Scientist: An exposed methionine lies among charged residues on the helical face of our target, a DUF3040 domain-containing protein from Streptomyces albireticuli.

The target sequence is MPSETPDEAIRRLEAERHMYSETFKNTDAGDPVTRAQLQQEMNSRTNEIQEIRADMAAGGDCLQRIVFLALAAGAGATAWWAPWPSWARLLLAVAAVGLLWIGAS

The starting antibody Fv is VH: EVKLEESGGGLVQPGGSLKLSCAASGFTIDDYYMSWVRQTPDKRLELVAATFSDGDETYYPDSVKGRFTISRDRAKNTLYLQMSSLKSEDTAMYYCTRANPKNPGFLQYWGQGTLVTVSA VL: DIVMTQSQKFMSTSVGDRVTVTCKASQNVGKFLAWYQQKPGQSPKGLIYSASTRDSGVPDRFIGSGSGTDFTLTISNVQSGDLAEYFCQQFKGFPLTFGAGTKLELK

Backbone model:
Amino acid sequence: MPSETPDEAIRRLEAERHMYSETFKNTDAGDPVTRAQLQQEMNSRTNEIQEIRADMAAGGDCLQRIVFLALAAGAGATAWWAPWPSWARLLLAVAAVGLLWIGAS
Amino acid sequence: EVKLEESGGGLVQPGGSLKLSCAASGFTIDDYYMSWVRQTPDKRLELVAATFSDGDETYYPDSVKGRFTISRDRAKNTLYLQMSSLKSEDTAMYYCTRANPKNPGFLQYWGQGTLVTVSA
Amino acid sequence: DIVMTQSQKFMSTSVGDRVTVTCKASQNVGKFLAWYQQKPGQSPKGLIYSASTRDSGVPDRFIGSGSGTDFTLTISNVQSGDLAEYFCQQFKGFPLTFGAGTKLELK
Repeated sequence: MPSETPDEAIRRLEAERHMYSETFKNTDAGDPVTRAQLQQEMNSRTNEIQEIRADMAAGGDCLQRIVFLALAAGAGATAWWAPWPSWARLLLAVAAVGLLWIGAS
Repeated sequence: EVKLEESGGGLVQPGGSLKLSCAASGFTIDDYYMSWVRQTPDKRLELVAATFSDGDETYYPDSVKGRFTISRDRAKNTLYLQMSSLKSEDTAMYYCTRANPKNPGFLQYWGQGTLVTVSA
Repeated sequence: DIVMTQSQKFMSTSVGDRVTVTCKASQNVGKFLAWYQQKPGQSPKGLIYSASTRDSGVPDRFIGSGSGTDFTLTISNVQSGDLAEYFCQQFKGFPLTFGAGTKLELK
């Protein structure tokens, strides 16, 4: 059974929010109870979209950090095992620090 | 007077394609939520596609996602449903609907429907 | 998906009677519910929206009520023209979903 992907969920929530926004535009200002209910429905969708996007960003950041830490470990191991000239060791150290910085940020 | 007139239904084999049309009069389709709703032989109603007032956002349920495409032709004031990879369970009467602008989830106007039969 | 349940598939009535069609939502839909009427051989017609608001031209004898999960459509003083199938539909979220319908018949 296919589940809804994060992108599909965002599009659905955006469509629902848009539906409530159109209803809000057409609701008389003299009916503040209905307008408040519609605003609550719109805010709920906005909050849920932000939550999904935050989860996607957190998952991506974690994977990115793991990849850069693995690359930095490989570069450091290469520098330790090989009899590189001093200038080559400096370049490998700078690359490893750069990869650690990208992965940590 | 608001009027919706569907056409393009017919008999098609499984895996086939069909394009339904809904000619609208009495309003400009770009200003409204428009939908396709089908009624299967057991009389059950199912939303199969929706498009929103500016036409940029669409919705499809899982049962038709990737197979059906809703679109508008602004010059002809006509709504379309492109159906592909048709299955026997797609057999239904297909209705074009226009939502109430003050309550877009209420499908205020329905056309007469066009019958789609998917049979080997 | 929000499942809409109409437990009575058929209801028998007589002209002049009062009949109540029920609809239950699988989760809270607030007042975001509509009712539709489909006469034999015809397309559905919008009847009630926002649980209790009659669409223009709908007679006063059609009374919608409820909120949350439990909804009713009451038809007082049933007329022969009211013999049709009645569907509820939620519009709290997509997909918009319908009940299976309740067919009103003469005794």

Colleague: That is target Met19, numbering sequentially along each chain, the antibody's included. All structures and binding effects here are a model's predictions, not measurements.

Scientist: I need a binder at least as good as the starting baseline. Does heavy Tyr33Ile clear that bar?

Colleague: Yes, it is predicted to roughly match it. In CDR-H1, tyrosine only grazes target Met19, while isoleucine packs against Met19 and Glu22. Light Phe94 loses target Arg12, however, so gains and losses may cancel. The baseline stays.

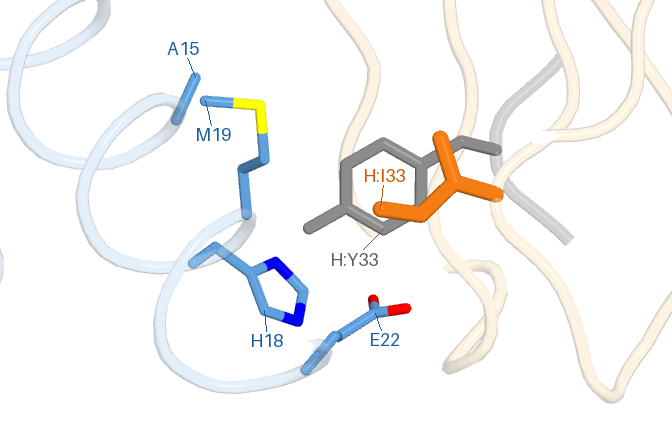
Heavy Tyr33Ile, with the old side chain gray, the new one orange, and target Ala15, His18, Met19 and Glu22 blue. The close-ups each come from a single predicted structure, whose polar contacts are dashed; only those that persist from model to model count as bonds in the text.

Scientist: Does light Phe94Ser reduce binding?

Colleague: Yes, predicted binding falls sharply. This CDR-L3 phenylalanine covers target Arg12, Ala15, Glu16 and Met19, and its backbone hydrogen-bonds to Glu16. The mutant has no reliable docked position, probably because a small polar serine cannot cover that stretch of helix.

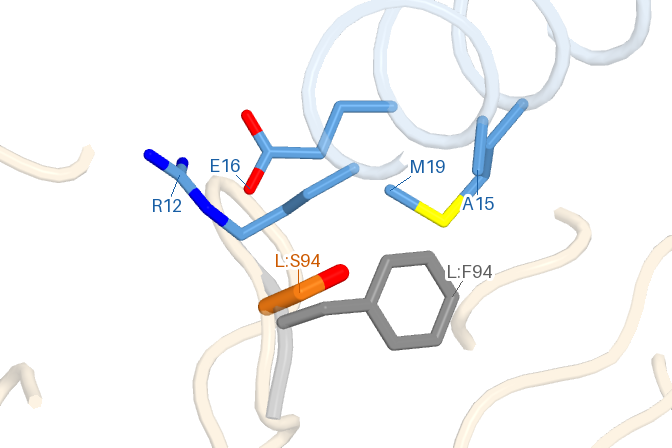
Light Phe94Ser with target Arg12, Ala15, Glu16 and Met19.

Scientist: Does heavy Phe52Gln + light Gly93Tyr give better affinity than the baseline?

Colleague: No, poorer predicted affinity. Heavy Phe52 in CDR-H2 rests on target Ala15, and light Gly93 in CDR-L3 skims target Glu16 and Arg45. The model cannot place the mutant with confidence. Lost nonpolar packing or crowding by tyrosine could each be responsible.

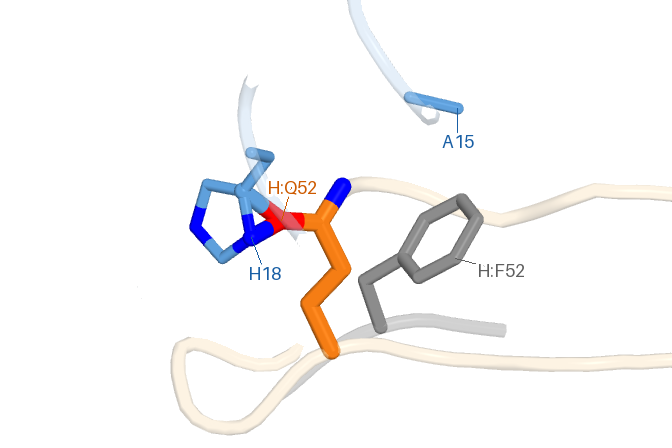
Heavy Phe52Gln with target Ala15 and His18.

Scientist: Tell me what heavy Tyr33His + light Phe32Trp does to affinity.

Colleague: It raises predicted affinity, and this mutant becomes the baseline. In CDR-L1, phenylalanine packs against target Tyr20 and Glu41. The larger tryptophan also reaches Gln37 and Leu38 and hydrogen-bonds to Glu41, as its ring NH allows. Heavy His33 has no consistent target contact, so tryptophan seems the likelier contributor, though the pair changes together.

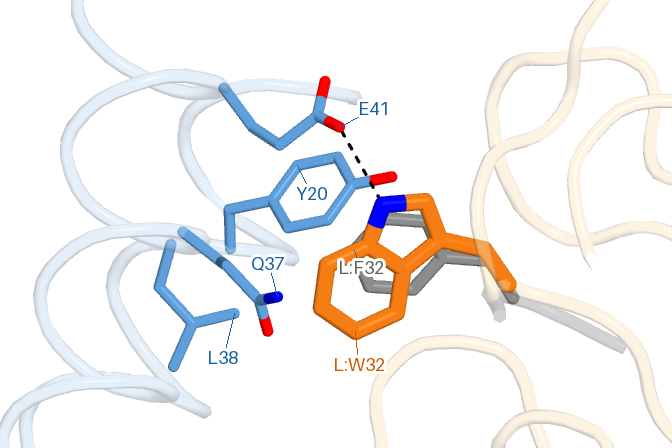
Light Phe32Trp with target Tyr20, Gln37, Leu38 and Glu41.

Scientist: Does heavy Pro101Trp at least match that baseline?

Colleague: No, it is predicted to fall short. This CDR-H3 proline lightly brushes target Glu22, Thr23 and Asn26. Tryptophan packs against Asn26 and makes a backbone hydrogen bond to it, but heavy Asp54 loses its salt bridge to target Lys25. The local gain may come at a cost elsewhere.

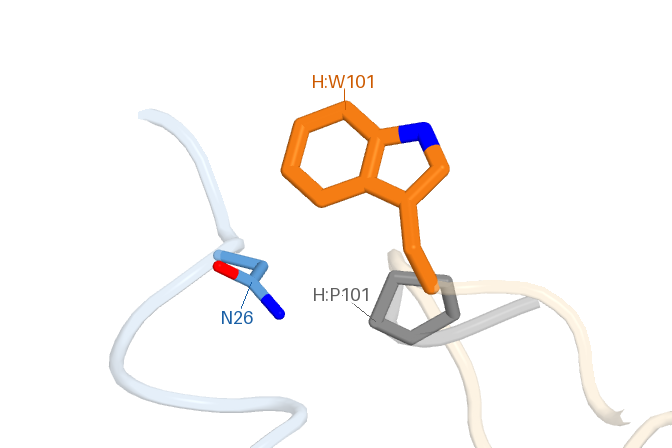
Heavy Pro101Trp with target Asn26.

Scientist: Does heavy Pro101Gly weaken binding?

Colleague: Yes, the model expects weaker binding. Glycine also makes a backbone hydrogen bond to target Asn26, but heavy Phe52 leaves target His18 and heavy Ser53 loses its hydrogen bond to target Glu22. With both large and tiny replacements faring worse, proline's rigid ring may be shaping the loop.

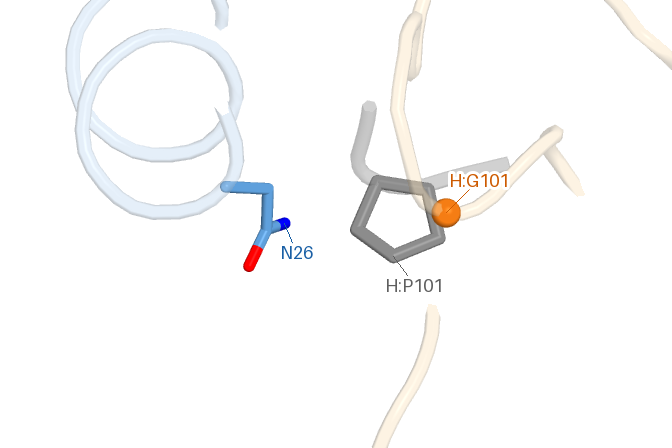
Heavy Pro101Gly with target Asn26.

Scientist: Does heavy Lys102His + light Lys31Tyr improve on the baseline's affinity?

Colleague: No, computed affinity is poorer. In CDR-H3, histidine keeps lysine's packing against target Asn26 and adds a hydrogen bond to its backbone. In CDR-L1, tyrosine keeps a hydrogen bond to target Gln37 and adds packing. Heavy Asp54 loses its salt bridge to target Lys25, while heavy Lys65 regains one to target Glu8. Removing positive charge near an acidic target might hurt, but the contacts don't settle it.

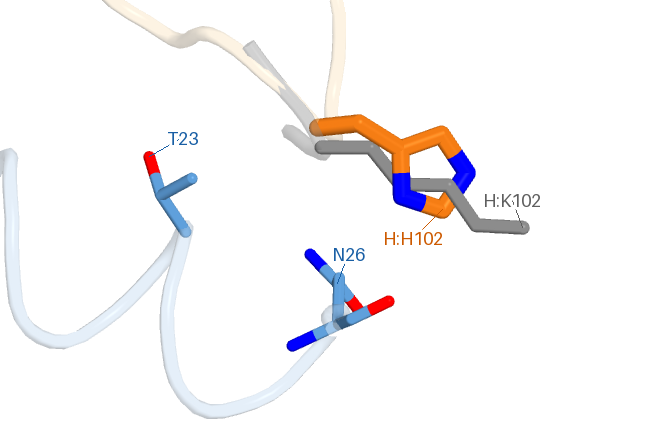
Heavy Lys102His with target Thr23 and Asn26.

Scientist: What does heavy Pro101Leu + heavy Asn103Pro do to affinity?

Colleague: It lowers it in the prediction. Leu101 trades proline's glancing contacts for a backbone hydrogen bond to target Thr23, which position 103 only brushes before and after. Moving the proline may reshape CDR-H3, though neither mutation can be blamed alone.

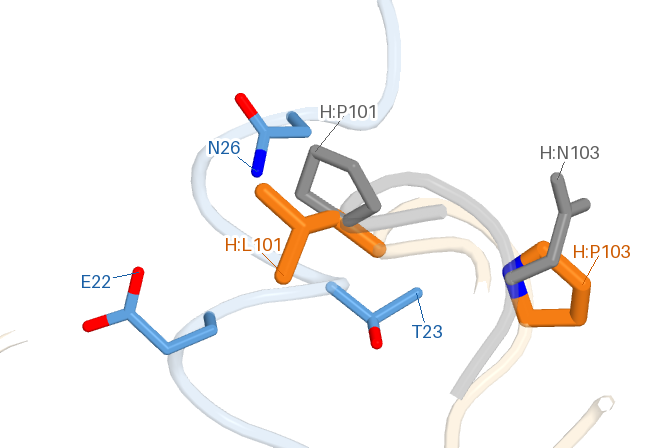
Heavy Pro101Leu + heavy Asn103Pro with target Glu22, Thr23 and Asn26.

Scientist: Is heavy Phe52Leu at least as good as the baseline?

Colleague: Yes, it is predicted to surpass it, and it becomes the baseline. Leucine keeps phenylalanine's packing against target Ala15 and His18 and adds Met19. Light Lys31 gains a hydrogen bond to target Thr34, although some polar contacts elsewhere disappear. A branched nonpolar side chain may fit this helix better than a flat ring.

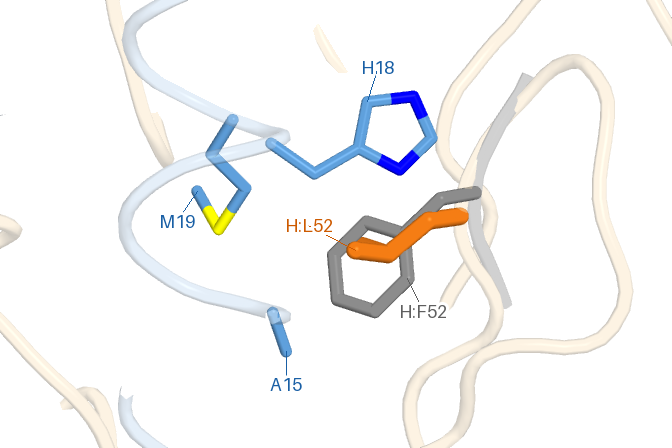
Heavy Phe52Leu with target Ala15, His18 and Met19.

Scientist: Does heavy Leu52Pro + light Lys92Arg reduce binding?

Colleague: Yes, modelled binding drops. Proline keeps target His18 but loses Ala15 and Met19. In CDR-L3, arginine retains lysine's salt bridge to target Glu41 and backbone hydrogen bonds to Tyr20 and Arg45, but puts its positive charge near Arg45. Lost packing, repulsion or both could explain it.

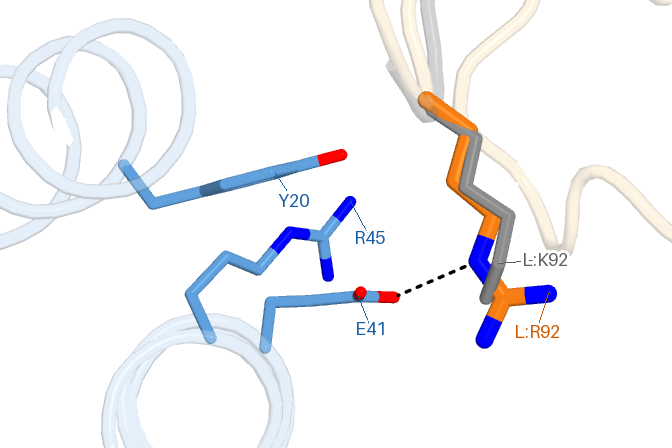
Light Lys92Arg with target Tyr20, Glu41 and Arg45.

Scientist: Does light Lys92Ala give better affinity than the baseline?

Colleague: No, far poorer predicted affinity, with no trustworthy docking. Alanine could in principle keep the backbone hydrogen bonds to target Tyr20 and Arg45, but it cannot form the salt bridge to Glu41. That suggests the long, positive side chain helps anchor this loop.

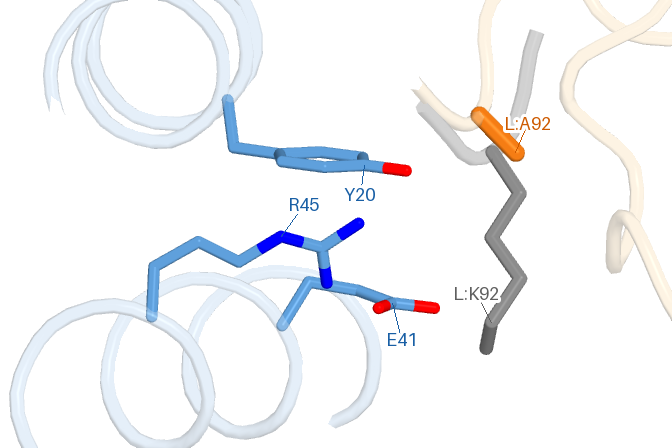
Light Lys92Ala with target Tyr20, Glu41 and Arg45.

Scientist: Tell me how heavy Leu52Phe + heavy Asn100His affects affinity.

Colleague: It lowers predicted affinity greatly. The restored phenylalanine packs against target His18 and Met19 but misses Ala15, and light Phe94 loses target Arg12. Position 100 in CDR-H3 has no lasting target contact with either residue. The drop exceeds leucine's earlier gain, so histidine may disturb the loop indirectly.

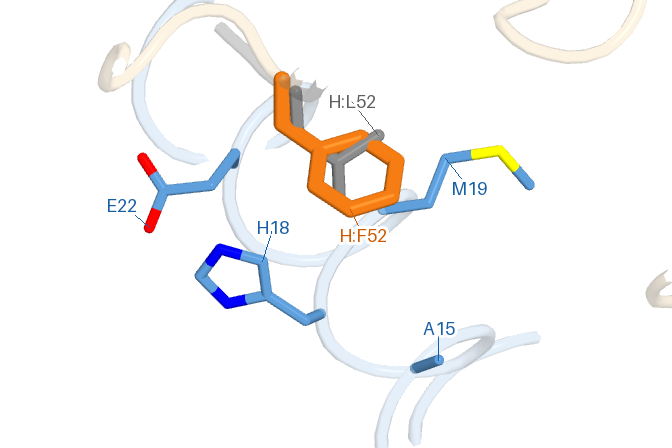
Heavy Leu52Phe, with the old binder laid onto the new pose, beside target Ala15, His18, Met19 and Glu22.

Scientist: Does light Trp32Asn meet the baseline's standard?

Colleague: No, it is predicted to fall far short. Tryptophan spans target Tyr20, Gln37, Leu38 and Glu41, whereas asparagine only skims Tyr20 and Glu41. Neighboring light Lys31 also loses its hydrogen bonds to target Thr34 and Gln37. A broad ring seems necessary to bridge the target's helices here.

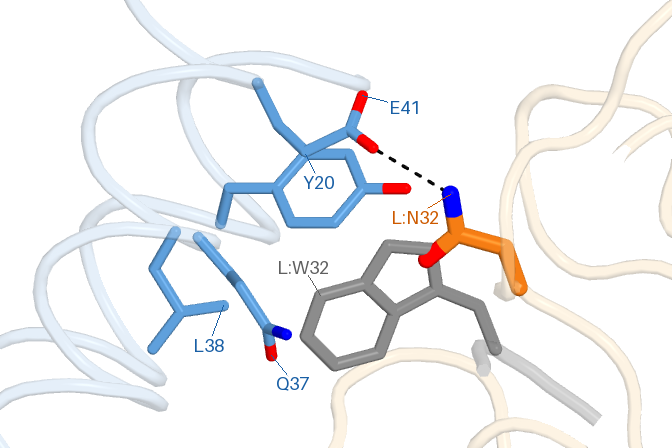
Light Trp32Asn with target Tyr20, Gln37, Leu38 and Glu41.

Scientist: Does heavy Glu57Phe reduce binding?

Colleague: No, it increases predicted binding, and this mutant is the new baseline. The CDR-H2 glutamate packs against and hydrogen-bonds to target His18. Phenylalanine instead lies on Arg11, Arg12 and Ala15, and heavy His33 gains a hydrogen bond to target Glu22. Arginine has a nonpolar stem and a flat charged head, both plausible partners for an aromatic ring.

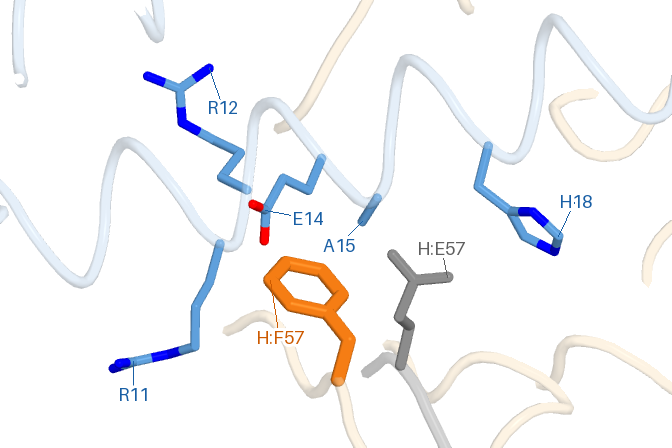
Heavy Glu57Phe with target Arg11, Arg12, Glu14, Ala15 and His18.

Scientist: Does light Gly93Ser + light Phe94Leu bring better affinity?

Colleague: No, the expected affinity is poorer. Serine, like glycine, only grazes target Glu16 and Arg45. Leucine keeps the Arg12 and Glu16 contacts but loses phenylalanine's packing against Met19. That shorter reach is the likelier cause, though the mutations come together.

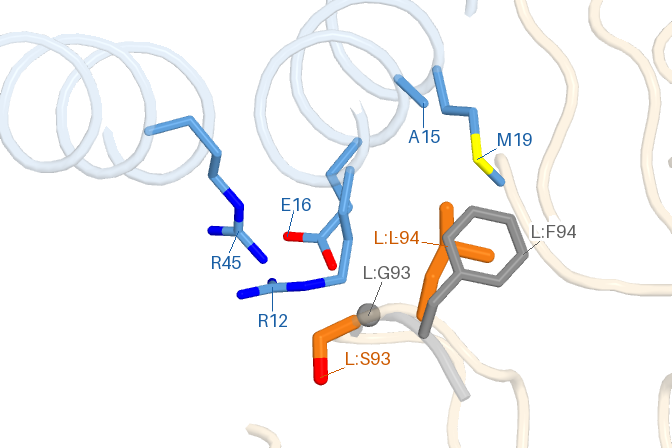
Light Gly93Ser + light Phe94Leu with target Arg12, Ala15, Glu16, Met19 and Arg45.

Scientist: What does heavy Asn103Val + light Gly93Ser do to affinity?

Colleague: It raises computed affinity, so both mutations join the baseline. Valine still only brushes target Thr23, and serine target Glu16 and Arg45, so their own contacts don't explain the gain. Heavy Lys102 adds a backbone hydrogen bond to Thr23, perhaps through a shift in CDR-H3. Serine's presence here also points toward leucine as the previous mutant's problem.

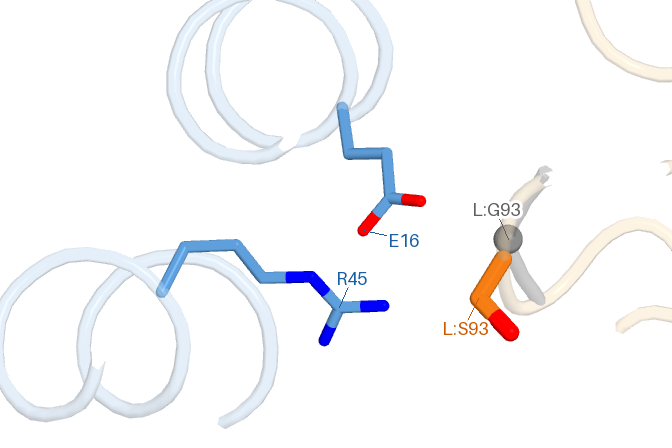
Light Gly93Ser with target Glu16 and Arg45.

Scientist: I need to at least equal that baseline. Does heavy Leu52Ala manage it?

Colleague: No, it falls well short in the prediction. Leucine packs against target Ala15 and Met19, while alanine hardly reaches His18. Heavy Phe57 slides from target Arg11 and Arg12 to Glu14 and His18, and heavy His33 loses its bond to target Glu22. Leucine's bulk appears to keep these neighbors in place.

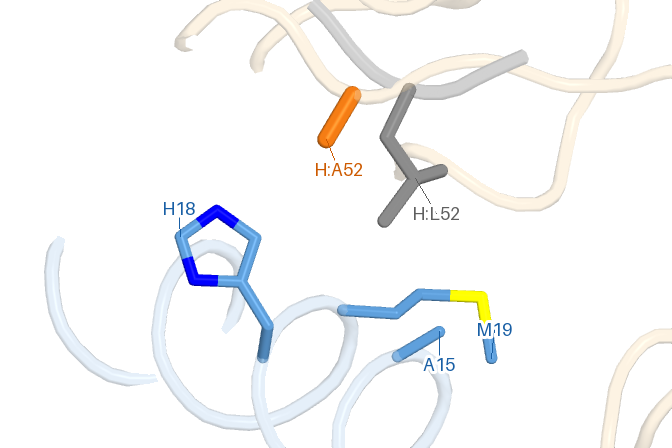
Heavy Leu52Ala with target Ala15, His18 and Met19.

Scientist: Does heavy Tyr59Arg + heavy Gly105Pro weaken binding?

Colleague: Yes, predicted binding falls steeply. In CDR-H2, arginine packs against target Arg12 as tyrosine does, but brings positive charge to a positive residue. In CDR-H3, proline turns glycine's glancing contact with target Met19 into packing, but restricts the backbone. Heavy Phe57 loses target Arg11 and Arg12, and heavy His33 loses target Glu22. Either mutation could be responsible.

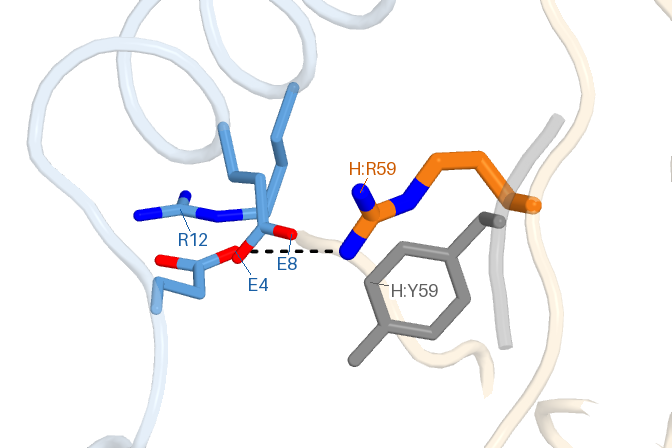
Heavy Tyr59Arg with target Glu4, Glu8 and Arg12.

Scientist: Which design comes out best overall?

Colleague: The one carrying heavy Tyr33His + Phe52Leu + Glu57Phe + Asn103Val and light Phe32Trp + Gly93Ser. It is predicted to bind far better than the start, with a confidently modelled interface.

Its sequence is VH: EVKLEESGGGLVQPGGSLKLSCAASGFTIDDYHMSWVRQTPDKRLELVAATLSDGDFTYYPDSVKGRFTISRDRAKNTLYLQMSSLKSEDTAMYYCTRANPKVPGFLQYWGQGTLVTVSA VL: DIVMTQSQKFMSTSVGDRVTVTCKASQNVGKWLAWYQQKPGQSPKGLIYSASTRDSGVPDRFIGSGSGTDFTLTISNVQSGDLAEYFCQQFKSFPLTFGAGTKLELK

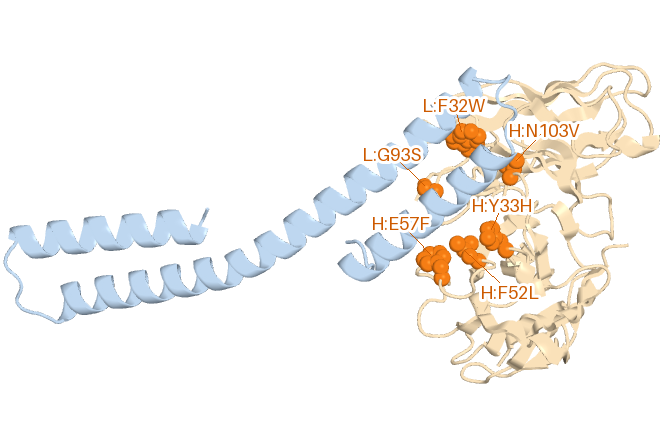
The final complex, with the target pale blue, the binder pale orange, and side chains that differ from the start as orange spheres.

Scientist: What does this target want from a binder?

Colleague: The predictions favor nonpolar cover along the helix from target Arg11 to Met19. That means an aromatic ring at light 94 over Arg12, Glu16 and Met19, leucine at heavy 52 on Ala15 and Met19, and phenylalanine at heavy 57 against the arginines, with heavy Tyr59 alongside. Around target Tyr20 and Glu41, they favor tryptophan at light 32 for packing and hydrogen bonding, and lysine at light 92 for its salt bridge.

Polar contacts line the edges: heavy His33 with target Glu22, heavy Lys102 with target Thr23, heavy Lys65 with target Glu8, and light Lys31 with target Thr34.

The predictions argue against small side chains at heavy 52 and light 32, 92 and 94, and against replacing heavy Pro101. More tentatively, they disfavor new prolines in the loops and arginines facing the target's own. An added contact is not enough, since several mutants gain one and are still predicted to bind less well.